# A nanobody against a plant HSF-type DNA-binding domain

A tryptophan sits in one of this target's strands, between a short exposed strand edge and a helical face dotted with tyrosines and leucines. The target is an HSF-type DNA-binding domain-containing protein from rosids, possibly just one domain of it, and the binder is a nanobody. All structures and binding effects here are calculated estimates that only experiments could confirm.

Target sequence: MAQRSVPAPFLRKTYQLVDDPITDEVISWNENGTSFVVWKTADFAKDLLPTYFKHNNFSSFIRQLNTYVSDH

Starting nanobody: QVQLVETGGGLVQAGGSLRLSCAASGRTDSILAMAWFRQAPGTEREFVALIRIGGRAYYADSVKGRFVISRDNDKNMAYLQMNSLKSEDTAIYYCGAQVITGVDGNVITVEPYYWGQGTQVTVSS

A model of the two together, with the target as the first chain:
Amino acid sequence: MAQRSVPAPFLRKTYQLVDDPITDEVISWNENGTSFVVWKTADFAKDLLPTYFKHNNFSSFIRQLNTYVSDH
Amino acid sequence: QVQLVETGGGLVQAGGSLRLSCAASGRTDSILAMAWFRQAPGTEREFVALIRIGGRAYYADSVKGRFVISRDNDKNMAYLQMNSLKSEDTAIYYCGAQVITGVDGNVITVEPYYWGQGTQVTVSS
């Protein structure tokens, strides 16, 4: 019996933050949409990580992002 | 490791409509966006539309107002509804899956990395 695949909750929350114009000063897309940047890493860790991910550690957020990097 | 299969291409008269489908399988939990690109003979592949996992959609100027991209989260499907078709829309349409390709400090790179085989759309006058 096949199970449905859905985007990981971590990626959904991350994209929600990146796309939200309220958070643009802290985290947002670059001009052409080929990358997103955490412009203010201390503010991101202090204010946004606790709310969306229940922690305040930027390195842990980056480590989790790395688990989704495409392997070659 | 994501596989993409496009369906729905065909021959259609100018002014008509066609709906393309793209089915994703494999490690679909890593997909950040699904996109459509197209390529006419003798040209480079060009961007048509993209939909991110949050539902936000982006369009090339040449198709804005005529094409609508959508997704079905339950089925890992993306769709391209093409209306008011013109002869210049004739091309092979490719589905792409955007994934994270790099993390460098505070910069996270995302690119279309996986592609389908393409589906031909031909618009006759």
């Amino acid at each position: 019996m096949a199970q449905r695949s859905v985007p990981a909750p971590f990626l959904r929350k991350t994209y929600q933050l990146v796309d939200d114009p309220i958070t643009d000063e802290v985290i947002s897309w670059n001009e052409n949409g080929t990358s997103f940047v955490v412009w203010k890493t201390a503010d991101f860790a202090k204010d946004l990580l606790p709310t969306y991910f229940k922690h305040n550690n930027f390195s842990s957020f980056i480590r989790q992002l790395n688990t989704y990097v495409s392997d070659h | 490791q994501v596989q993409l299969v496009e369906t729905g291409g065909g021959l259609v008269q100018a002014g008509g409509s066609l709906r393309l489908s793209c089915a994703a399988s494999g490690r679909t939990d890593s997909i950040l966006a699904m996109a459509w690109f197209r390529q006419a003979p003798g040209t480079e592949r060009e961007f048509v539309a993209l939909i991110r996992i949050g539902g936000r959609a982006y369009y090339a100027d040449s198709v804005k107002g005529r094409f609508v991209i959508s997704r079905d989260n339950d089925k890992n499907m993306a769709y391209l509804q093409m209306n008011s078709l013109k002869s210049e829309d004739t091309a092979i349409y490719y589905c792409g899956a955007q994934v994270i390709t790099g993390v460098d400090g505070n910069v996270i790179t995302v690119e279309p990395y996986y592609w389908g085989q393409g589906t031909q759309v031909t618009v006759s006058s």

Numbering runs sequentially along each chain, with no antibody scheme. Swaps are always in the nanobody, and each variant is compared with the baseline, the best design so far.

## CDR1, CDR2 and the helical face

At the outset, CDR1 and CDR2 cover the target's L11, Y15 and W29. CDR3 reaches the target's I62 to S70 and pairs with its strand edge through backbone hydrogen bonds to T34, F36 and V38.

What comes of S to Y at position 30 in CDR1 and V to Y at position 103 in CDR3?

Prediction: affinity is about unchanged, and the baseline stays. The serine only grazes the target, whereas Y30 meets the target's Y68 and hydrogen-bonds to its T67 backbone. Y103 keeps valine's contacts with the target's I62 and N66 and adds L65 and V69. The extra contacts bring no net gain.

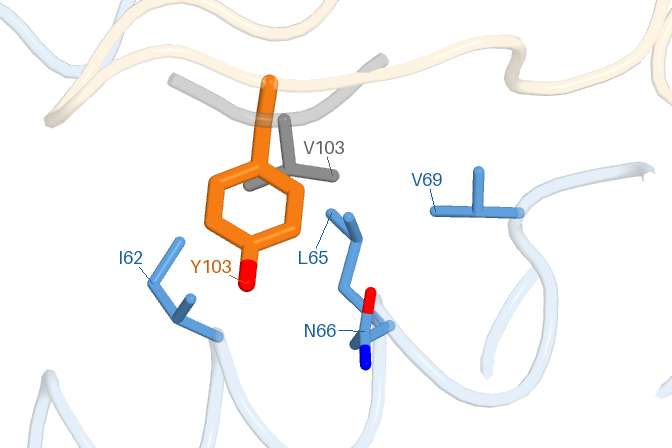
V to Y at position 103 beside the target's I62, L65, N66 and V69, with the old side chain gray, the new one orange and target residues blue. These views use one predicted model apiece and draw its polar contacts as dashes; a bond that most other predictions lack is treated as absent in the text.

How about L to R at position 32 and R to Y at position 52 in CDR2?

Prediction: this is a poorer predicted binder, with no reliable docking arrangement. In the baseline, L32 touches the target's L11 and Y15, while R52 lies against its Y15 and W29. A long, charged side chain may suit leucine's nonpolar surroundings badly, but either swap could be responsible.

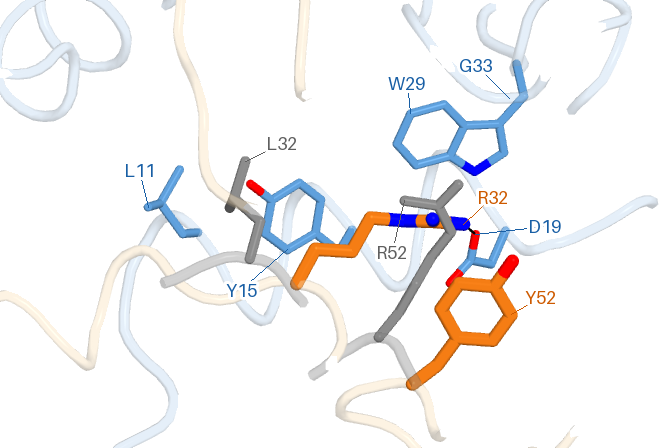
The swaps at positions 32 and 52 with the target's L11, Y15, D19 and W29.

What does S to L at position 30 do alone?

Prediction: the modelled interface improves, and this becomes the baseline. Leucine turns a glancing contact into packing against the target's Y68, although the binder's I53 loses touch with the target's L11. Covering an aromatic ring with a nonpolar side chain plausibly helps, though tyrosine reached the same ring without a net gain in its paired variant.

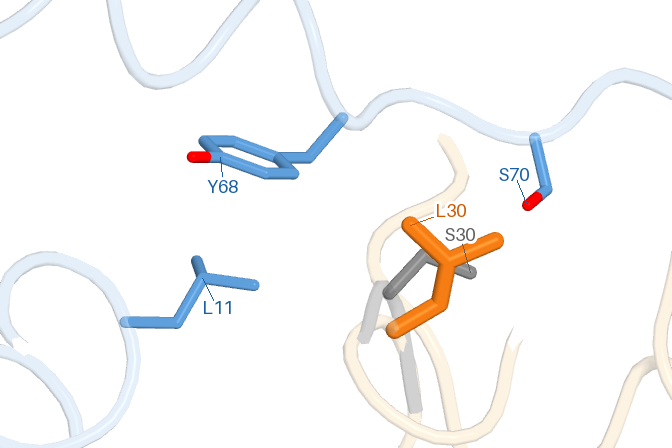
S to L at position 30 with the target's L11, Y68 and S70.

## CDR3 and its CDR1 neighbors

What follows from I to L at position 100 and V to T at position 107, both in CDR3?

Prediction: affinity falls. Position 100 keeps its backbone hydrogen bond with the target's S70, but its side chain shifts from the target's V69 to Y68. Threonine rests on the target's V37 as valine does. The shift may be the cost, though neither swap is isolated.

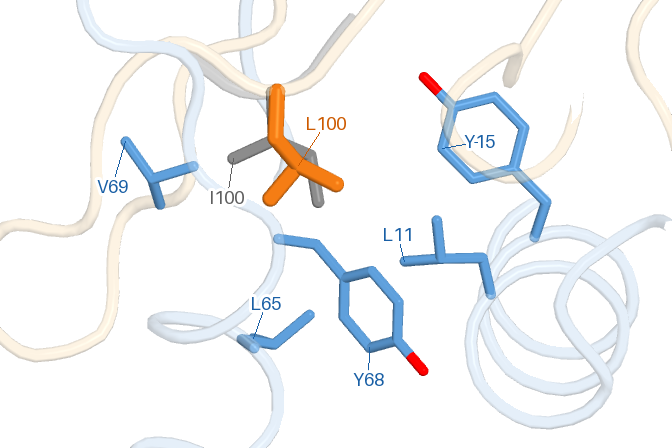
I to L at position 100 among the target's L11, Y15, L65, Y68 and V69.

What if A to D at position 33 accompanies I to L at position 100 and V to L at position 110?

Prediction: the combination is computed to be strongly unfavorable, and no dependable pose emerges. The baseline's A33 has no steady target contact, but V110 nestles against the target's W29, T34 and F36. Reshaping two CDR3 contacts while adding a charge leaves several possible causes.

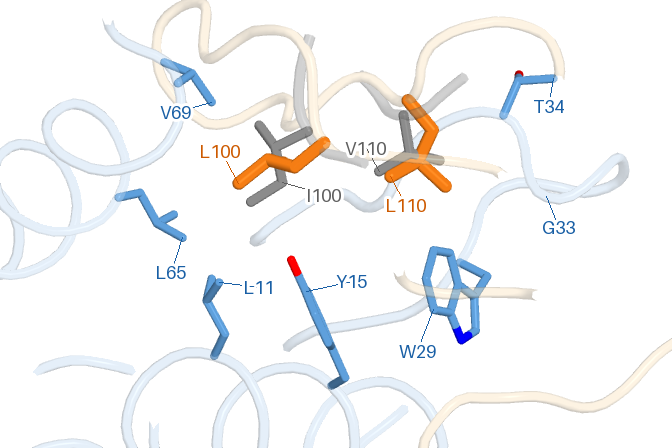
The leucine swaps at positions 100 and 110 with the target's Y15, W29, T34, L65 and V69.

How do L to A at position 32, Q to R at position 98 and V to T at position 107 fare?

Prediction: this is a better predicted binder, and all three swaps carry forward. Alanine keeps leucine's contact with the target's Y15 and also meets W29. Where glutamine only brushes the target, R98 hydrogen-bonds to its G33 backbone. T107 stays on the target's V37.

Elsewhere, the binder's L30 gains a backbone hydrogen bond to the target's Y15, while R52 and G54 engage the target's D19. A smaller residue at position 32 may let the loops settle closer, but the credit belongs to the set.

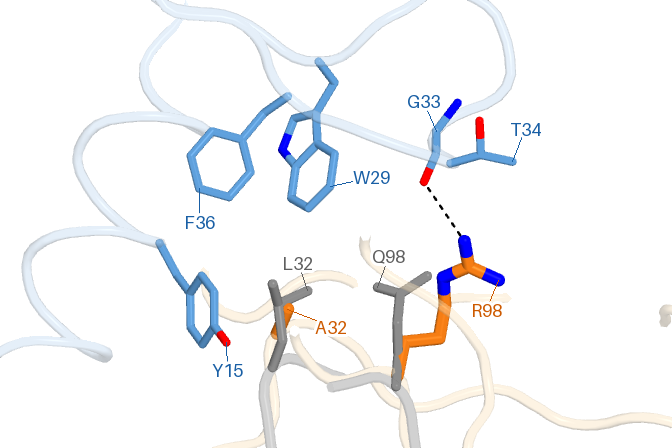
The swaps at positions 32 and 98 with the target's Y15, W29 and G33.

What happens with D to K at position 29, T to Y at position 101 and V to T at position 110?

Prediction: the modelled interface deteriorates sharply. The binder's D29 touches the target's P9, whereas lysine only skims nearby residues. Position 101 stays marginal. T110 adds a hydrogen bond to the target's T34 backbone and keeps W29, but loses F36, and the binder's R98 loses its bond to the target's G33. A polar group may be unwelcome among these aromatic rings, though the other swaps could contribute.

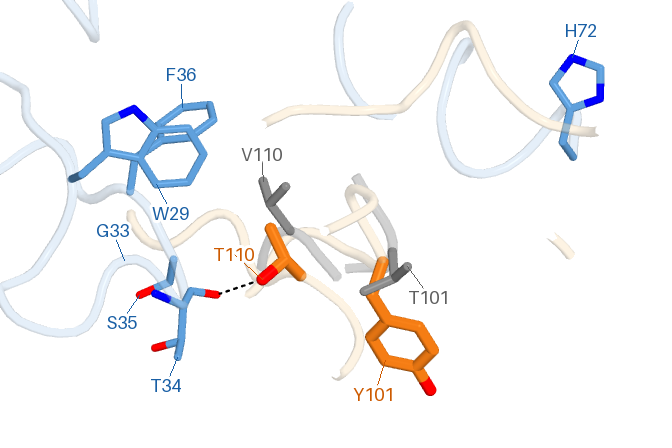
The swaps at positions 101 and 110 with the target's W29, T34, F36 and H72.

What about L to S at position 30, R to E at position 98 and I to L at position 100?

Prediction: computed affinity holds roughly level, so the baseline stands. S30 keeps the backbone bond to the target's Y15 but gives up Y68, and E98 loses the bond to the target's G33. L100 makes only light contacts where isoleucine engages the target's Y15 and H72. The binder's I53 gains the target's R12, but the contacts do not really explain the tie.

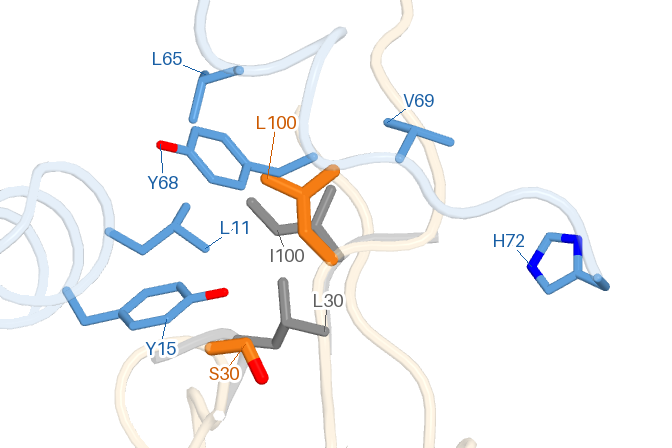
The swaps at positions 30 and 100 with the target's L11, Y15, Y68 and H72.

## Along the strand edge

What does V to A at position 110 do by itself?

Prediction: affinity falls steeply. Alanine preserves the backbone pairing with the target's T34 and still touches W29, but no longer reaches F36. A new salt bridge between the binder's R56 and the target's D24 does not compensate. Valine's two methyl groups probably fill space that alanine leaves empty.

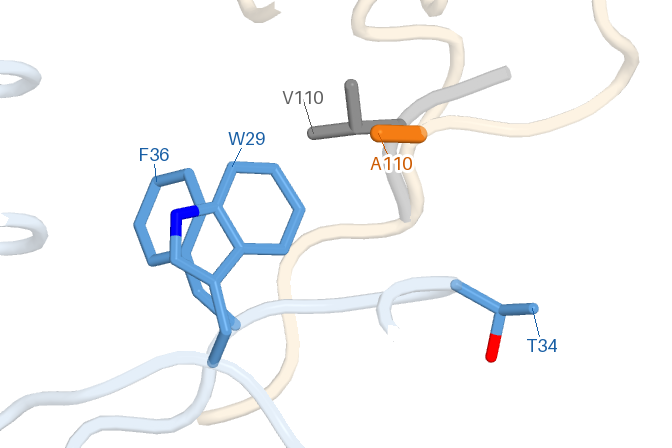
V to A at position 110 beside the target's W29, T34 and F36.

How does the design respond to G to F at position 105, N to V at position 106 and V to I at position 110?

Prediction: it is a much poorer predicted binder. F105 and V106 both gain contact with the target's F58, and I110 keeps valine's partners. Position 106 retains its backbone pairing with the target's V38 but loses asparagine's side-chain hydrogen bond there. That loss, reduced flexibility without glycine, or crowding at position 110 could each outweigh the new packing.

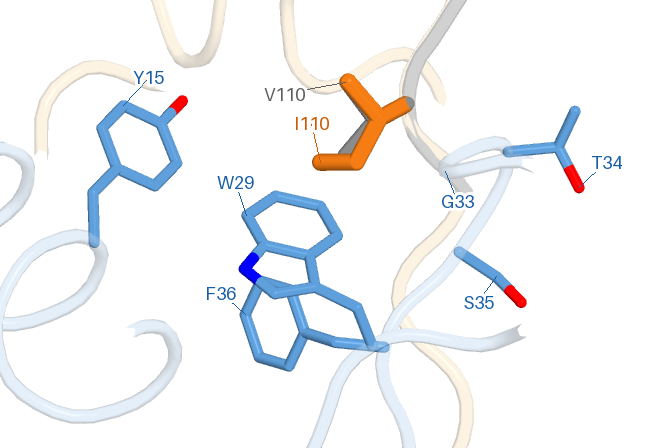
V to I at position 110 with the target's W29, T34, S35 and F36.

What results from T to R at position 101, V to E at position 103 and N to F at position 106?

Prediction: these swaps are computed to be highly unfavorable, leaving no trustworthy pose. T101 is peripheral in the baseline, but V103 lies against the target's I62 and N66. Glutamate would bring charge to that partly nonpolar spot, and phenylalanine cannot supply asparagine's side-chain bond to the target's V38.

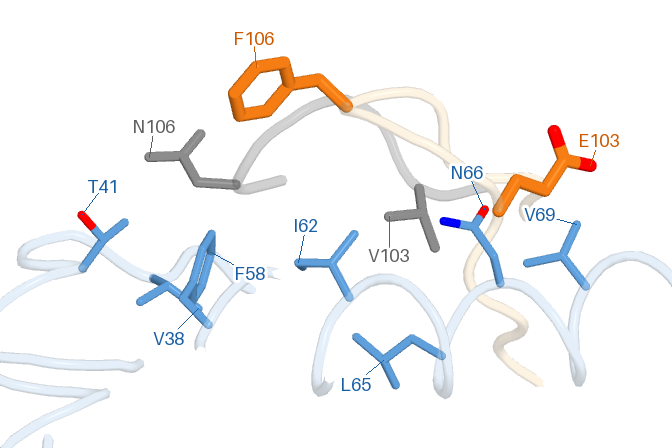
The swaps at positions 103 and 106, laid onto the earlier design's pose, with the target's V38, F58, I62 and N66.

And G to P at position 54, T to I at position 101 and N to T at position 106?

Prediction: the modelled interface deteriorates badly, and the binder's placement is uncertain. The baseline's G54 makes a backbone hydrogen bond to the target's D19, and proline has no amide hydrogen to donate. Threonine may also be too short to replace asparagine at the target's V38. Position 101 has little contact to lose, but no swap can be singled out.

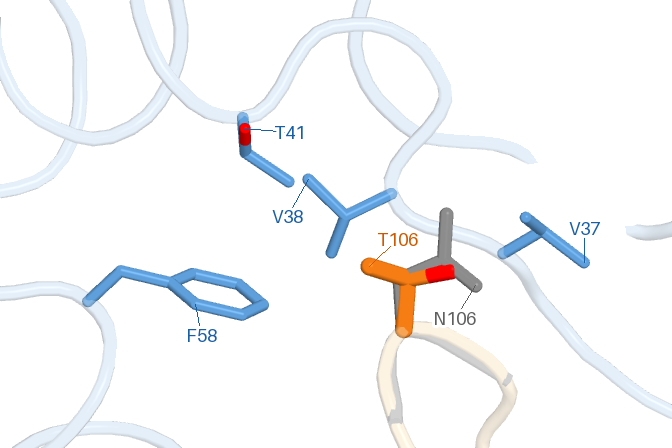
N to T at position 106 with the target's V37, V38, T41 and F58.

## Around the target's D19 and W29

What comes of A to D at position 33 with I to V at position 53?

Prediction: affinity rises, making this the baseline. V53 keeps isoleucine's contact with the target's Y15 and adds a backbone hydrogen bond to D19, perhaps because a shorter side chain allows a closer approach. D33, replacing an uninvolved alanine, just brushes the target's G33. The binder's V110 and E111 gain the target's T34, while V110 loses F36 and I100 loses Y15. Aspartate is evidently tolerated at position 33, though neither swap earns separate credit.

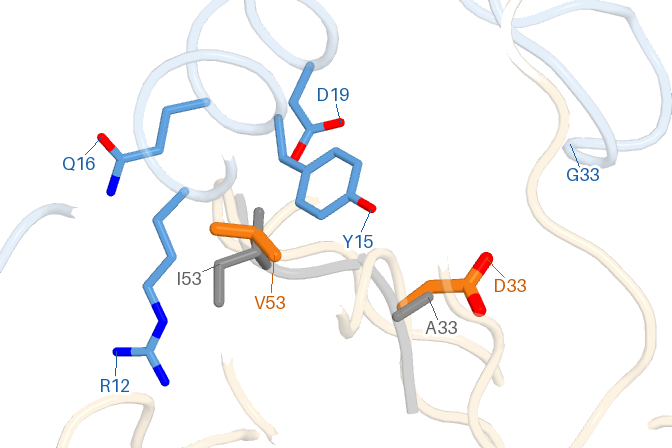
The swaps at positions 33 and 53 with the target's Y15, D19 and G33.

What is the effect of V to L at position 99 in CDR3?

Prediction: predicted affinity drops heavily. Valine only grazes the target's Y15, and leucine makes no steady contact. The R56 salt bridge to the target's D24 appears again. These contacts do not explain such a loss; valine may help hold the loop's shape.

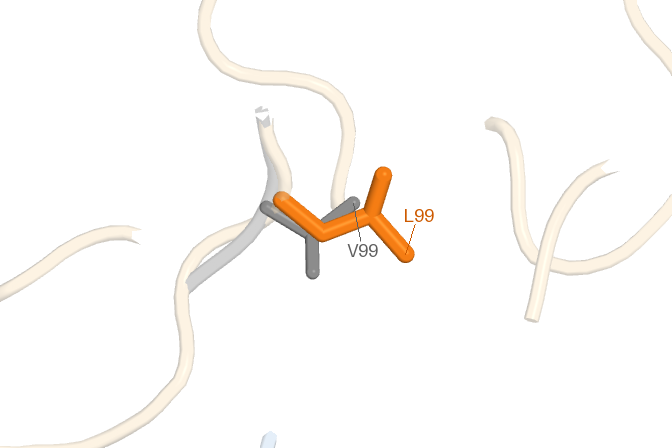
V to L at position 99, with no target residue close enough to draw.

How does V to L at position 110 perform alone?

Prediction: this is a poorer predicted binder. Leucine keeps valine's contacts with the target's W29 and T34, including the backbone bond, and adds S35. Shape probably matters more than reach here, and valine's branching next to the backbone suits a strand.

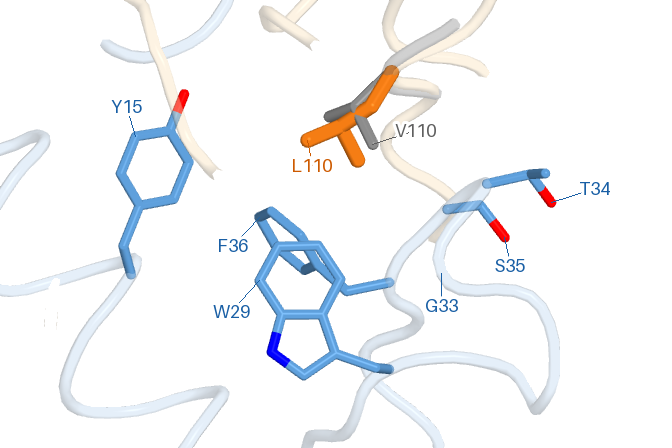
V to L at position 110 with the target's W29, T34 and S35.

What if R to S at position 56 in CDR2 joins V to L at position 110?

Prediction: the pair is computed to be very unfavorable. Serine hydrogen-bonds to the target's D19, which arginine only skirts, and L110 keeps valine's contacts. However, the binder's V53 loses its bond to D19 and E111 loses the target's T34. The drop exceeds that from leucine alone, suggesting that removing a positive charge near the target's D19 and D24 adds a cost.

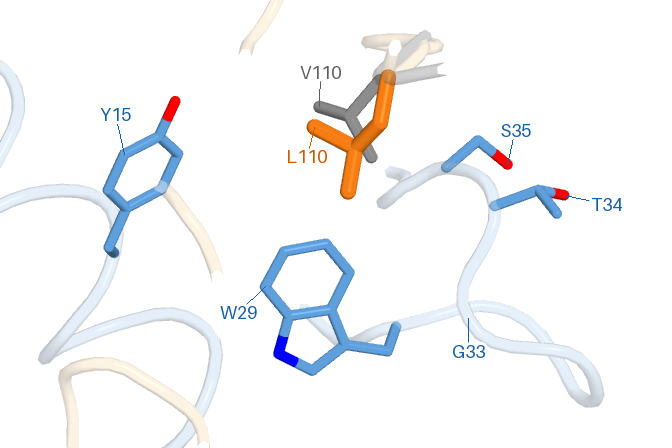
V to L at position 110 with the target's Y15, W29 and T34.

## What this target wants

The best design is the baseline carrying L30, A32, D33, V53, R98 and T107. It is a far better predicted binder than the start, with a confidently modelled interface.

Final nanobody: QVQLVETGGGLVQAGGSLRLSCAASGRTDLIADMAWFRQAPGTEREFVALIRVGGRAYYADSVKGRFVISRDNDKNMAYLQMNSLKSEDTAIYYCGARVITGVDGNTITVEPYYWGQGTQVTVSS

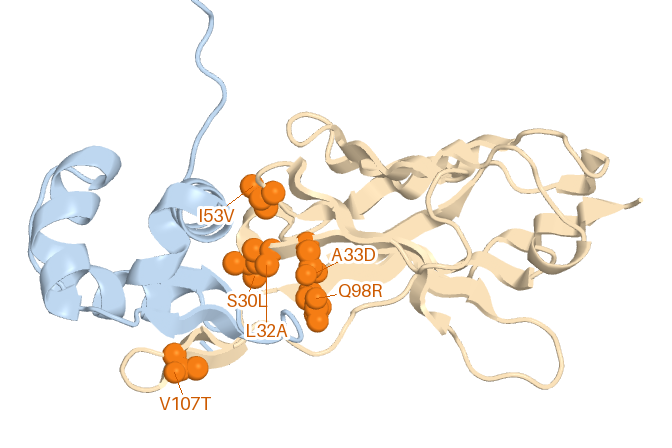
The final complex, with the target pale blue, the binder pale orange and side chains that differ from the start as orange spheres.

The predictions favor a CDR3 that pairs with the target's strand edge: N106 with V38, I108 with F36 and V110 with T34. Valine is preferred at position 110, where both alanine and leucine lose ground alone, and every variant replacing N106 does much worse, though always alongside other swaps.

On the helical face, they favor nonpolar binder residues: L30 and I100 by the target's L11 and Y68, and V103 by its I62 and L65. Compact A32 and V53 suit the target's Y15, while the backbone at positions 53 and 54 bonds to its D19. R52, R56 and V99 appear worth keeping.

The computed results caution against charge at positions 32 and 103 and proline at position 54, all tested only in combinations, and against adding bulk merely to gain contacts.